The target is an IrrE N-terminal-like domain-containing protein from Gammaproteobacteria.

Target sequence: MEMATFSALLSWAVLLSGYAEPQGPPELEYKPHTFFVSEACGGDECEAIGWYNDAHVVYLDERMRGDNRSDTRSLVVHELVHYLQHLSGKYDSLSCADQIAREREAYAIQRIYMAEAHGQPQFQQMRPPLCDADYEGVSGP

Starting minibinder sequence: GYWYVKGFNVKNVDLSLEVEYDEDEDTSKLIAVYYLKNGKEELEEVGEVDDEDIEELVEFLSEQDPEEIASKTFDEIIALIKDFLESR

A model of the two together, with the target as the first chain:
């Protein structure tokens, strides 16, 4: 992904979220899928291909290198919302309720981005957070 | 605890459907959370649901056209969900 595109996606994330504009973008790095399994998914098999960590880095699966599709752009917007959330401190609590709200917001902005930037209204199954310790009930998707 | 059912665009806003499970009472509630353009969220409790309700609702929503859903207001979507759950 070119840096001009990445900066434009950060501008979309700021516009749609209403978070403060940051001093600059996070870093963008490409990783093999095994990185996401070990670091983002806790060692369990998963289909994660994007991840923001608290070291101000957005990671993309290396298979997405050179992918310019709207779906890939929307994934980057989702992770950039996490960057803005982190800078704001809004979801710094370790509670699962806050992690659920953090992901709900990032998914909502991702869907708004697809509708507004690409004219592609979304209907999305959302991935539950790994912090599901208090959850009891129906097995999720 | 919470888990997600579906997220989708609706007219002028975004909508997430979540289930809140009350471990102490062994009951679940369907909650609609909508995201407004200025970063505000509003919540509406839609109703009490069981596991069968949730499974059927997920299937029903998966059959809908995203462009059709995106043309509906929040109130129209909530009415659609309630009508589906009551008609079974």
């Amino acid at each position: 992904m070119e840096m001009a595109t990445f900066s434009a996606l950060l501008s979309w994330a700021v516009l749609l979220s209403g978070y403060a504009e940051p001093q600059g973008p996070p870093e963008l790095e490409y990783k093999p899928h095994t990185f996401f399994v070990s670091e983002a998914c806790g060692g369990d098999e998963c289909e994660a291909i994007g991840w923001y960590n608290d070291a101000h880095v957005v990671y993309l699966d290396e298979r997405m290198r050179g992918d310019n599709r709207s779906d890939t752009r929307s994934l980057v917007v989702h992770e950039l919302v996490h960057y803005l959330q982190h800078l704001s401190g809004k979801y710094d609590s370790l509670s699962c309720a806050d992690q659920i709200a953090r992901e709900r917001e990032a998914y909502a902005i991702q869907r708004i981005y697809m509708a507004e930037a690409h004219g592609q209204p979304q209907f999305q199954q959302m991935r539950p957070p790994l912090c599901d310790a208090d959850y009891e009930g129906v097995s999720g998707p | 605890g919470y888990w997600y059912v579906k997220g989708f665009n609706v007219k002028n806003v975004d909508l997430s459907l979540e289930v809140e499970y009350d471990e102490d009472e062994d009951t679940s509630k369907l909650i609609a959370v909508y995201y407004l353009k200025n970063g505000k969220e509003e919540l509406e409790e839609v109703g009490e649901v069981d596991d069968e309700d949730i499974e059927e609702l997920v299937e029903f929503l998966s059959e809908q056209d995203p462009e059709e859903i995106a043309s509906k207001t929040f109130d129209e979507i909530i009415a659609l969900i309630k009508d589906f759950l009551e008609s079974r």

All structures and binding effects here are predictions from modelled interfaces, not measurements.

What happens if the binder takes Y to I at position 4, E to D at position 23 and P to V at position 66? In the starting design, our first reference, Y4 on strand 1 touches target I100, M126, R127 and P128 and hydrogen-bonds to the backbone of I100 and R104. Binder loop residue E23 has no steady partner, and P66 on helix 2 touches target F123.

The combination is predicted to be neutral, so the reference stays. I4 keeps only target M126, D23 nears the like-charged target D134, and V66 adds target P121 and Q122. Gains and losses may cancel.

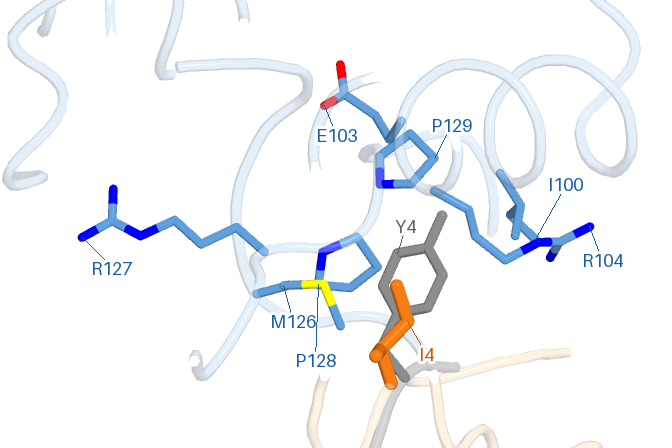
Y to I at position 4, with the old side chain gray, the new one orange and target residues, including I100 and M126, blue. In every panel, a dashed line is a polar contact in that particular model; the text follows the consensus of the predictions, so the two can differ.

What about Y to F at position 4, E to S at position 18 and L to V at position 61? Y4 bonds to the target backbone, E18 on strand 2 forms a salt bridge with target R104, and L61 on helix 1 touches target F123.

This candidate is predicted to bind far worse and cannot be placed reliably. Removing a hydroxyl, a charge and some hydrophobic bulk together may loosen too many attachments.

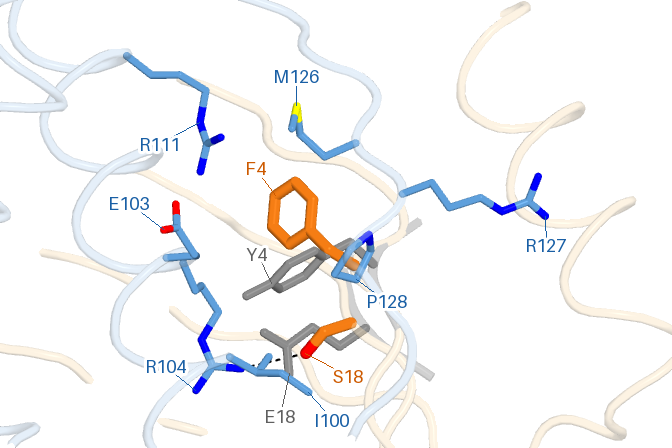
Y to F at position 4 and E to S at position 18, near target I100 and R104.

How do K to A at position 6 and P to K at position 66 fare? K6 on strand 1 touches target F123 and Q125, hydrogen-bonding to the latter, while P66 rests on F123.

The pair is computed to be favorable and enters the reference. A6 keeps target F123, and K66 spans target P121, Q122 and F123. Binder V5 gains a backbone hydrogen bond with target M126, and binder V58 meets target Q125, suggesting that strand 1 settles more closely.

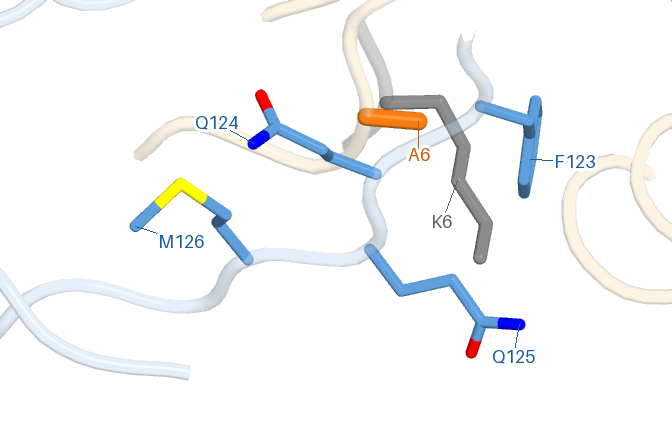
K to A at position 6, beside target F123 and Q125.

What follows from Y to I at position 2 and N to T at position 9, both on strand 1? Y2 touches target I100. N9 lies against target R111 and P121 and bonds to the backbone of R111 and Q122.

The changes are predicted to weaken binding. I2 still touches target I100. T9 meets target A115 but loses P121 and the side-chain bond to Q122, perhaps because threonine cannot bridge backbone groups as an amide does.

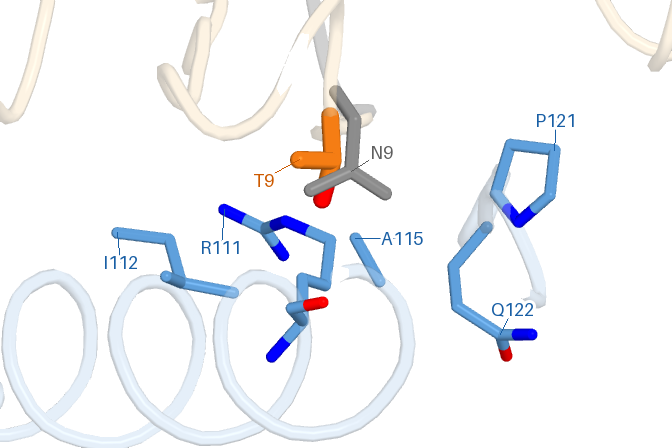
N to T at position 9, with target R111, A115 and Q122.

Now, what of G to S at position 7, S to T at position 16 and L to M at position 36? G7 on strand 1 pairs with the backbone of target Q124. S16 on strand 2 touches target R104 and bonds to R111, while L36 on strand 3 lacks a steady partner.

The set is computed to be unfavorable. S7 gains a hydrogen bond to target R111, but T16 only grazes that arginine, and both T16 and binder V33 lose target R104. Those losses may outweigh the gain.

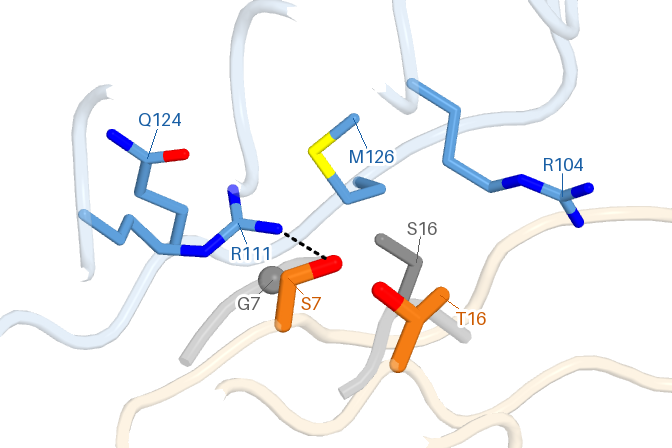
G to S at position 7 and S to T at position 16, near target R104, R111 and Q124.

What would you expect from F to Y at position 8 and Y to V at position 35? F8 on strand 1 touches target F123. Y35 on strand 3 covers target helix residues E105, A108, I109 and I112, hydrogen-bonding to E105.

The pair is predicted to be strongly deleterious, with no dependable bound arrangement. Valine is probably too short to cover that patch, though position 8 may contribute.

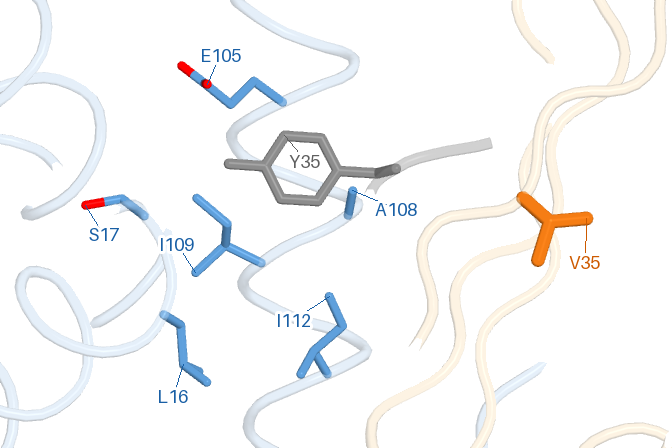
Y to V at position 35, overlaid on the reference pose near target E105 and I112.

Suppose G to S at position 7 and S to T at position 16 come with V to G at position 13? G7 pairs with target Q124, S16 meets target R104 and R111, and V13 on strand 2 has no lasting contact.

This candidate is predicted to bind better and becomes the reference. S7 and T16 both hydrogen-bond to target R111, T16 keeps target R104, and G13 brushes target I112. The same serine and threonine fare worse alongside M36, so context evidently matters. Glycine may let strand 2 adjust.

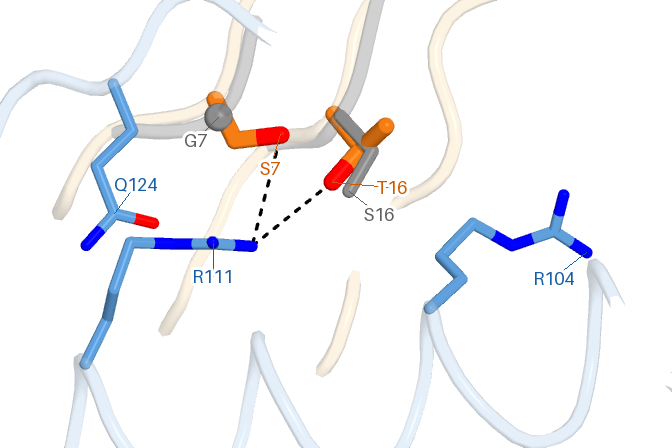
G to S at position 7 and S to T at position 16, with target R104 and R111.

How about Y to D at position 4, G to L at position 39 and S to M at position 62? Y4 now leans on target R127, G39 on strand 4 skims target L16 and S17, and S62 on helix 1 touches target F123.

The changes are predicted to weaken binding greatly, leaving the binder's placement uncertain. Lost aromatic surface or crowding by the larger side chains could be responsible.

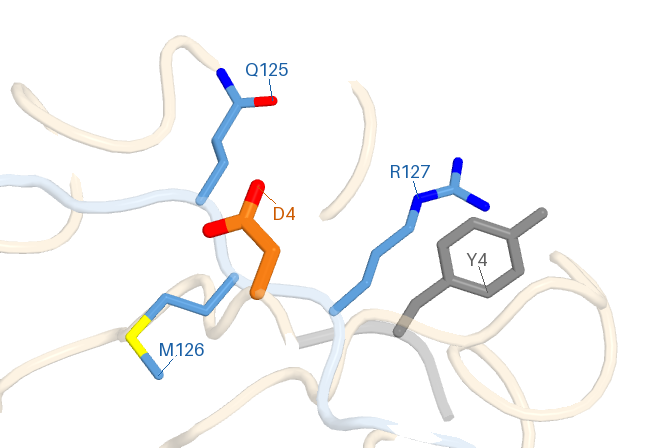
Y to D at position 4, overlaid on the reference pose near target M126 and R127.

What does N to D at positions 9 and 38 do? N9 engages target R111, P121 and Q122, while N38, in a loop, lightly meets target L16 and G18.

The pair is computed to be unfavorable. D9 adds target A115 and trades the backbone bond with R111 for one with I112, while D38 remains peripheral. Binder T16 loses its bond to target R111. Aspartate lacks the amide's hydrogen-bond donor, which may unsettle this network.

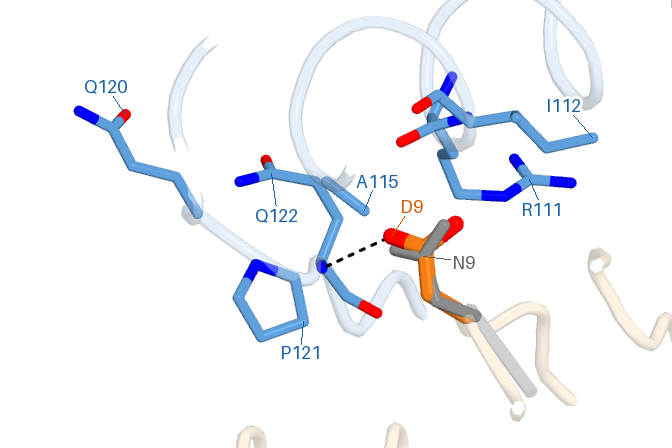
N to D at position 9, among target R111, I112 and Q122.

What if we combine Y to N at position 35, K to Y at position 66 and A to S at position 70? Y35 covers the target helix and bonds to the backbone of target S17. On helix 2, K66 touches target P121 and F123, and A70 touches P121.

This candidate is predicted to bind much worse, and no trustworthy complex emerges. Losing the ring at 35 is a plausible cause, but the changes cannot be separated.

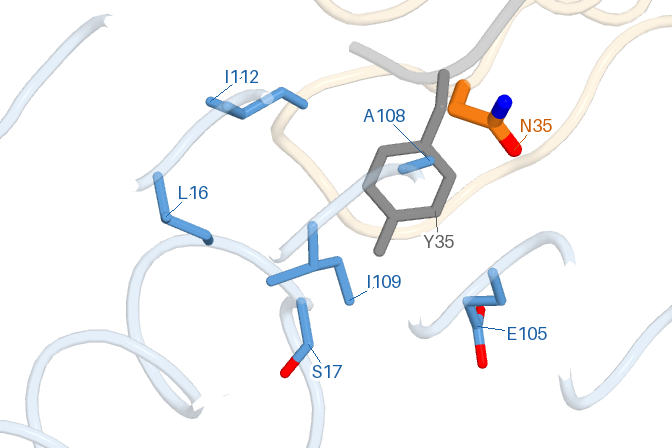
Y to N at position 35, overlaid on the reference pose near target S17, A108 and I112.

And G to R at position 39 with E to R at position 41? Both lie on strand 4, where G39 grazes target L16 and S17 and E41 just reaches target R104.

The pair is computed to be highly unfavorable, with no reliable placement. Added positive charge may repel target R104, and arginine may not fit where glycine sits.

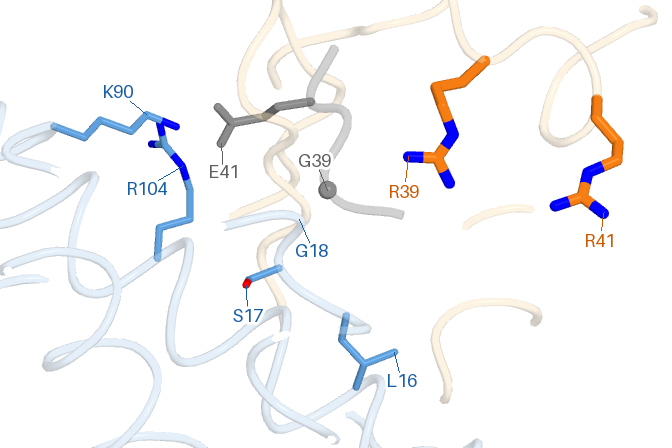
G to R at position 39 and E to R at position 41, overlaid on the reference pose near target L16 and R104.

Where do Y to R at position 4 and F to Y at position 8 lead? Y4 rests against target R127, and F8 against target F123.

They are predicted to be severely deleterious. R4 bonds to the backbone of target I100 but leaves R127. Y8 keeps target F123, though binder L61 loses it. Arginine may suit this partly hydrophobic, partly positive site poorly, and the new hydroxyl may disturb neighboring packing.

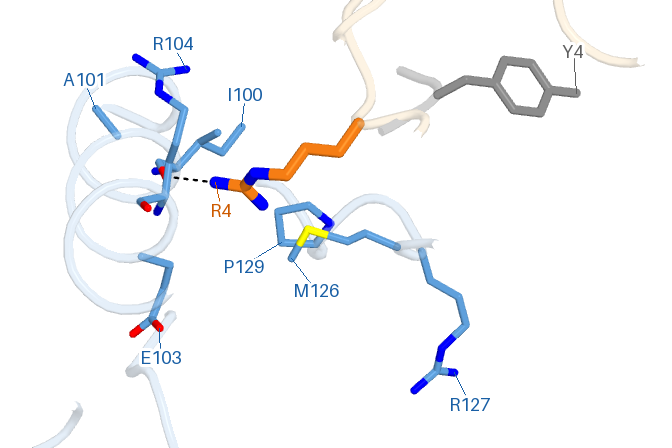
Y to R at position 4, near target I100, R104 and R127.

What comes of F to L at position 8 and Y to W at position 35? F8 contacts target F123, and Y35 lies across target E105, A108, I109 and I112.

This candidate is predicted to bind far worse. Neither new residue holds a steady contact, and the binder shifts, losing its backbone bonds to target Q124 and M126. Shape seems to matter here beyond hydrophobicity alone.

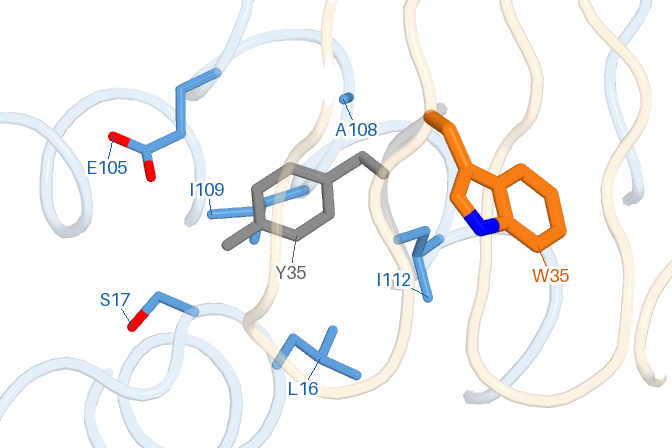
Y to W at position 35, with target E105, A108 and I112.

How would you judge Y to W at position 4 with I to M at position 77? Y4 touches target R127, while I77 on helix 3 has no steady target partner.

The pair is predicted to be beneficial and is carried into the reference. W4 contacts target I100, E103, R104, Y107, M126, R127 and P128, and binder Y35 regains its bond to target E105. The broad indole probably fills the space between target helix and loop. M77 makes no lasting contact, although an indirect effect remains possible.

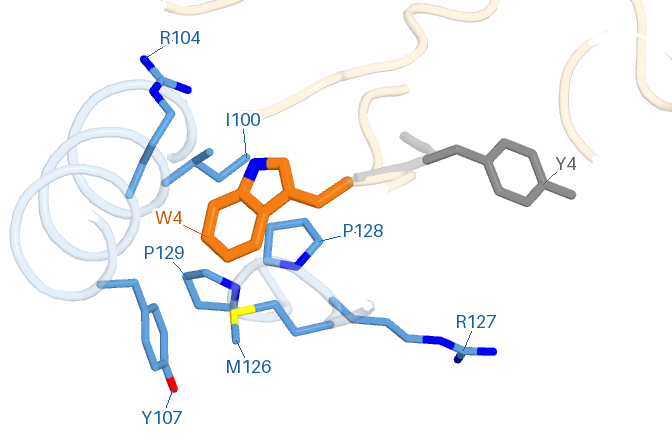
Y to W at position 4, among target I100, Y107, M126 and P128.

What about W to Y at position 4 with A to F at position 6? W4 spans target helix and loop, and A6 touches target F123.

The changes are predicted to weaken binding. Y4 bonds to the target backbone but covers less surface. F6 reaches target F123, Q124 and Q125, while binder L61 and S62 lose F123. The smaller ring at 4 and crowding at 6 may both cost something.

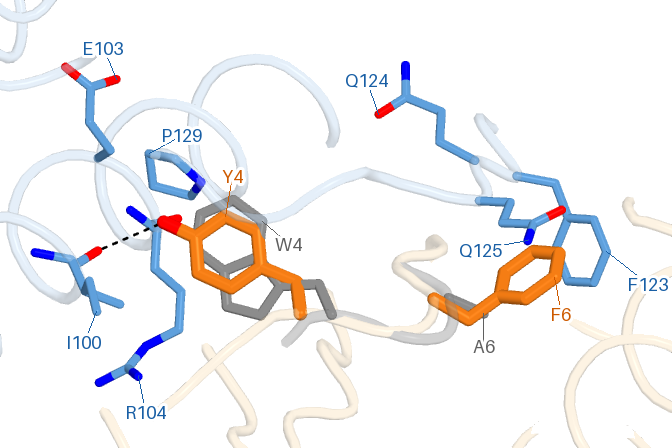
W to Y at position 4 and A to F at position 6, near target R104 and F123.

What is the effect of S to F at position 7 and Y to F at position 35? S7 touches target R111 and pairs with Q124, while Y35 covers the target helix and bonds to E105.

The pair is computed to be very unfavorable. F7 retains both partners, but F35 keeps only packing against target E105 and A108. The missing hydroxyl may be needed to seat the ring, or bulk at 7 may displace the sheet.

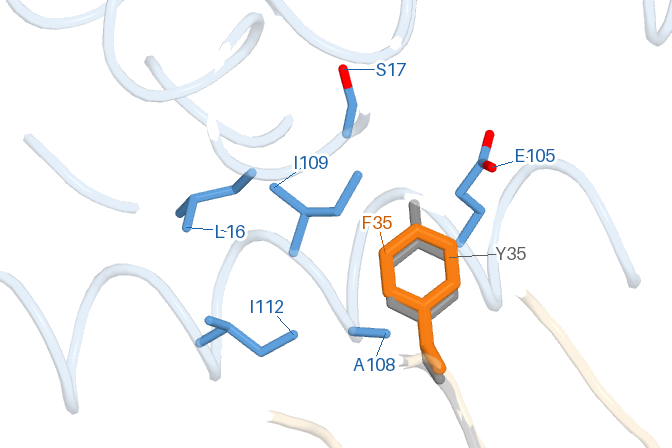
Y to F at position 35, beside target E105, A108 and I109.

How does the binder take A to P at position 6, F to W at position 8 and E to Q at position 67? A6 and F8 touch target F123, and E67 on helix 2 touches target P121.

The set is predicted to be deleterious. Each new residue keeps its partner, so these contacts explain little. Elsewhere, binder Y35 loses its bond to target E105 and binder K66 leaves target P121, possibly because proline distorts the strand.

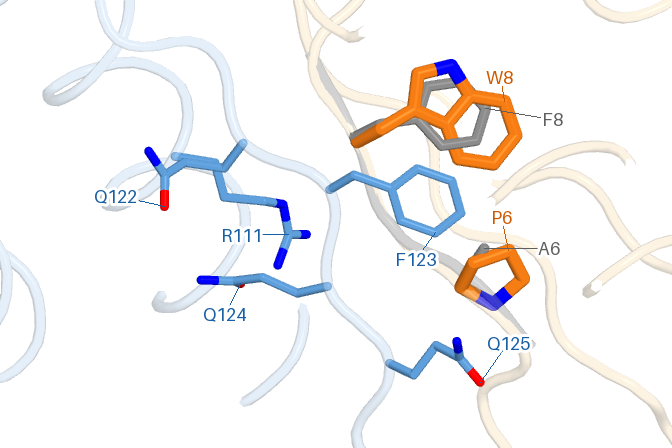
F to W at position 8 and A to P at position 6, around target F123.

What of G to M at position 13 and E to Q at position 41? G13 brushes target I112, and E41 now forms a salt bridge with target R104.

This candidate is predicted to bind much worse. M13 gains no contact and Q41 only skims target R104, while binder T16, Y35 and K37 each lose an interaction. The lost charge pairing is a likely cause, perhaps alongside reduced flexibility at 13.

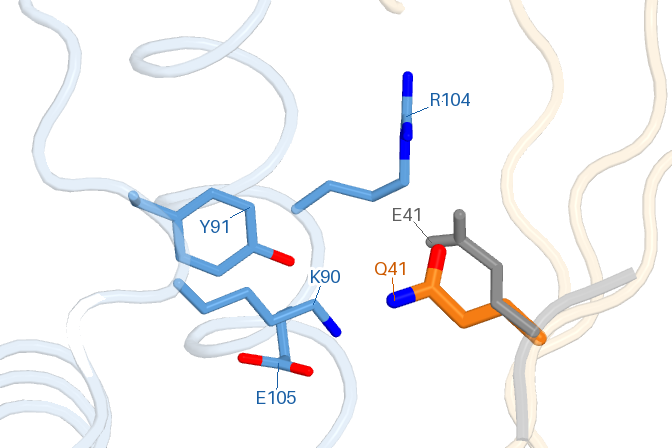
E to Q at position 41, near target R104 and E105.

The best design overall is therefore the candidate that introduces W4 and M77, also carrying A6, S7, G13, T16 and K66. It is predicted to bind far better than the start, with a confidently modelled interface.

Final sequence: GYWWVASFNVKNGDLTLEVEYDEDEDTSKLIAVYYLKNGKEELEEVGEVDDEDIEELVEFLSEQDKEEIASKTFDEMIALIKDFLESR

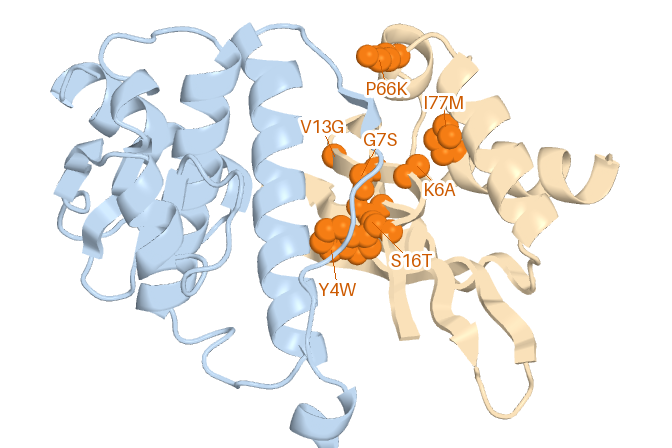
The final complex, with the target pale blue, the binder pale orange and side chains that differ from the start as orange spheres.

So what does this target want? Because changes come in groups, single-position preferences remain inferences. The predictions favor a binder strand paired with the backbone of target Q122 and Q124, with tryptophan at position 4 between target helix and loop and asparagine at 9 bridging backbone groups. Tyrosine at 35 suits the helical patch from target E105 to I112.

They also favor binder acids facing the target's arginines: E18 and E41 at R104, and D14 at R111, supported by small polar residues at 7 and 16 in company with glycine at 13. Target F123 is best surrounded by binder A6, F8, L61, S62 and K66. The computed results argue against charged residues at 4, bulk at 6 or 7, replacing F8, N9 or Y35, and removing or reversing the negative charge beside target R104.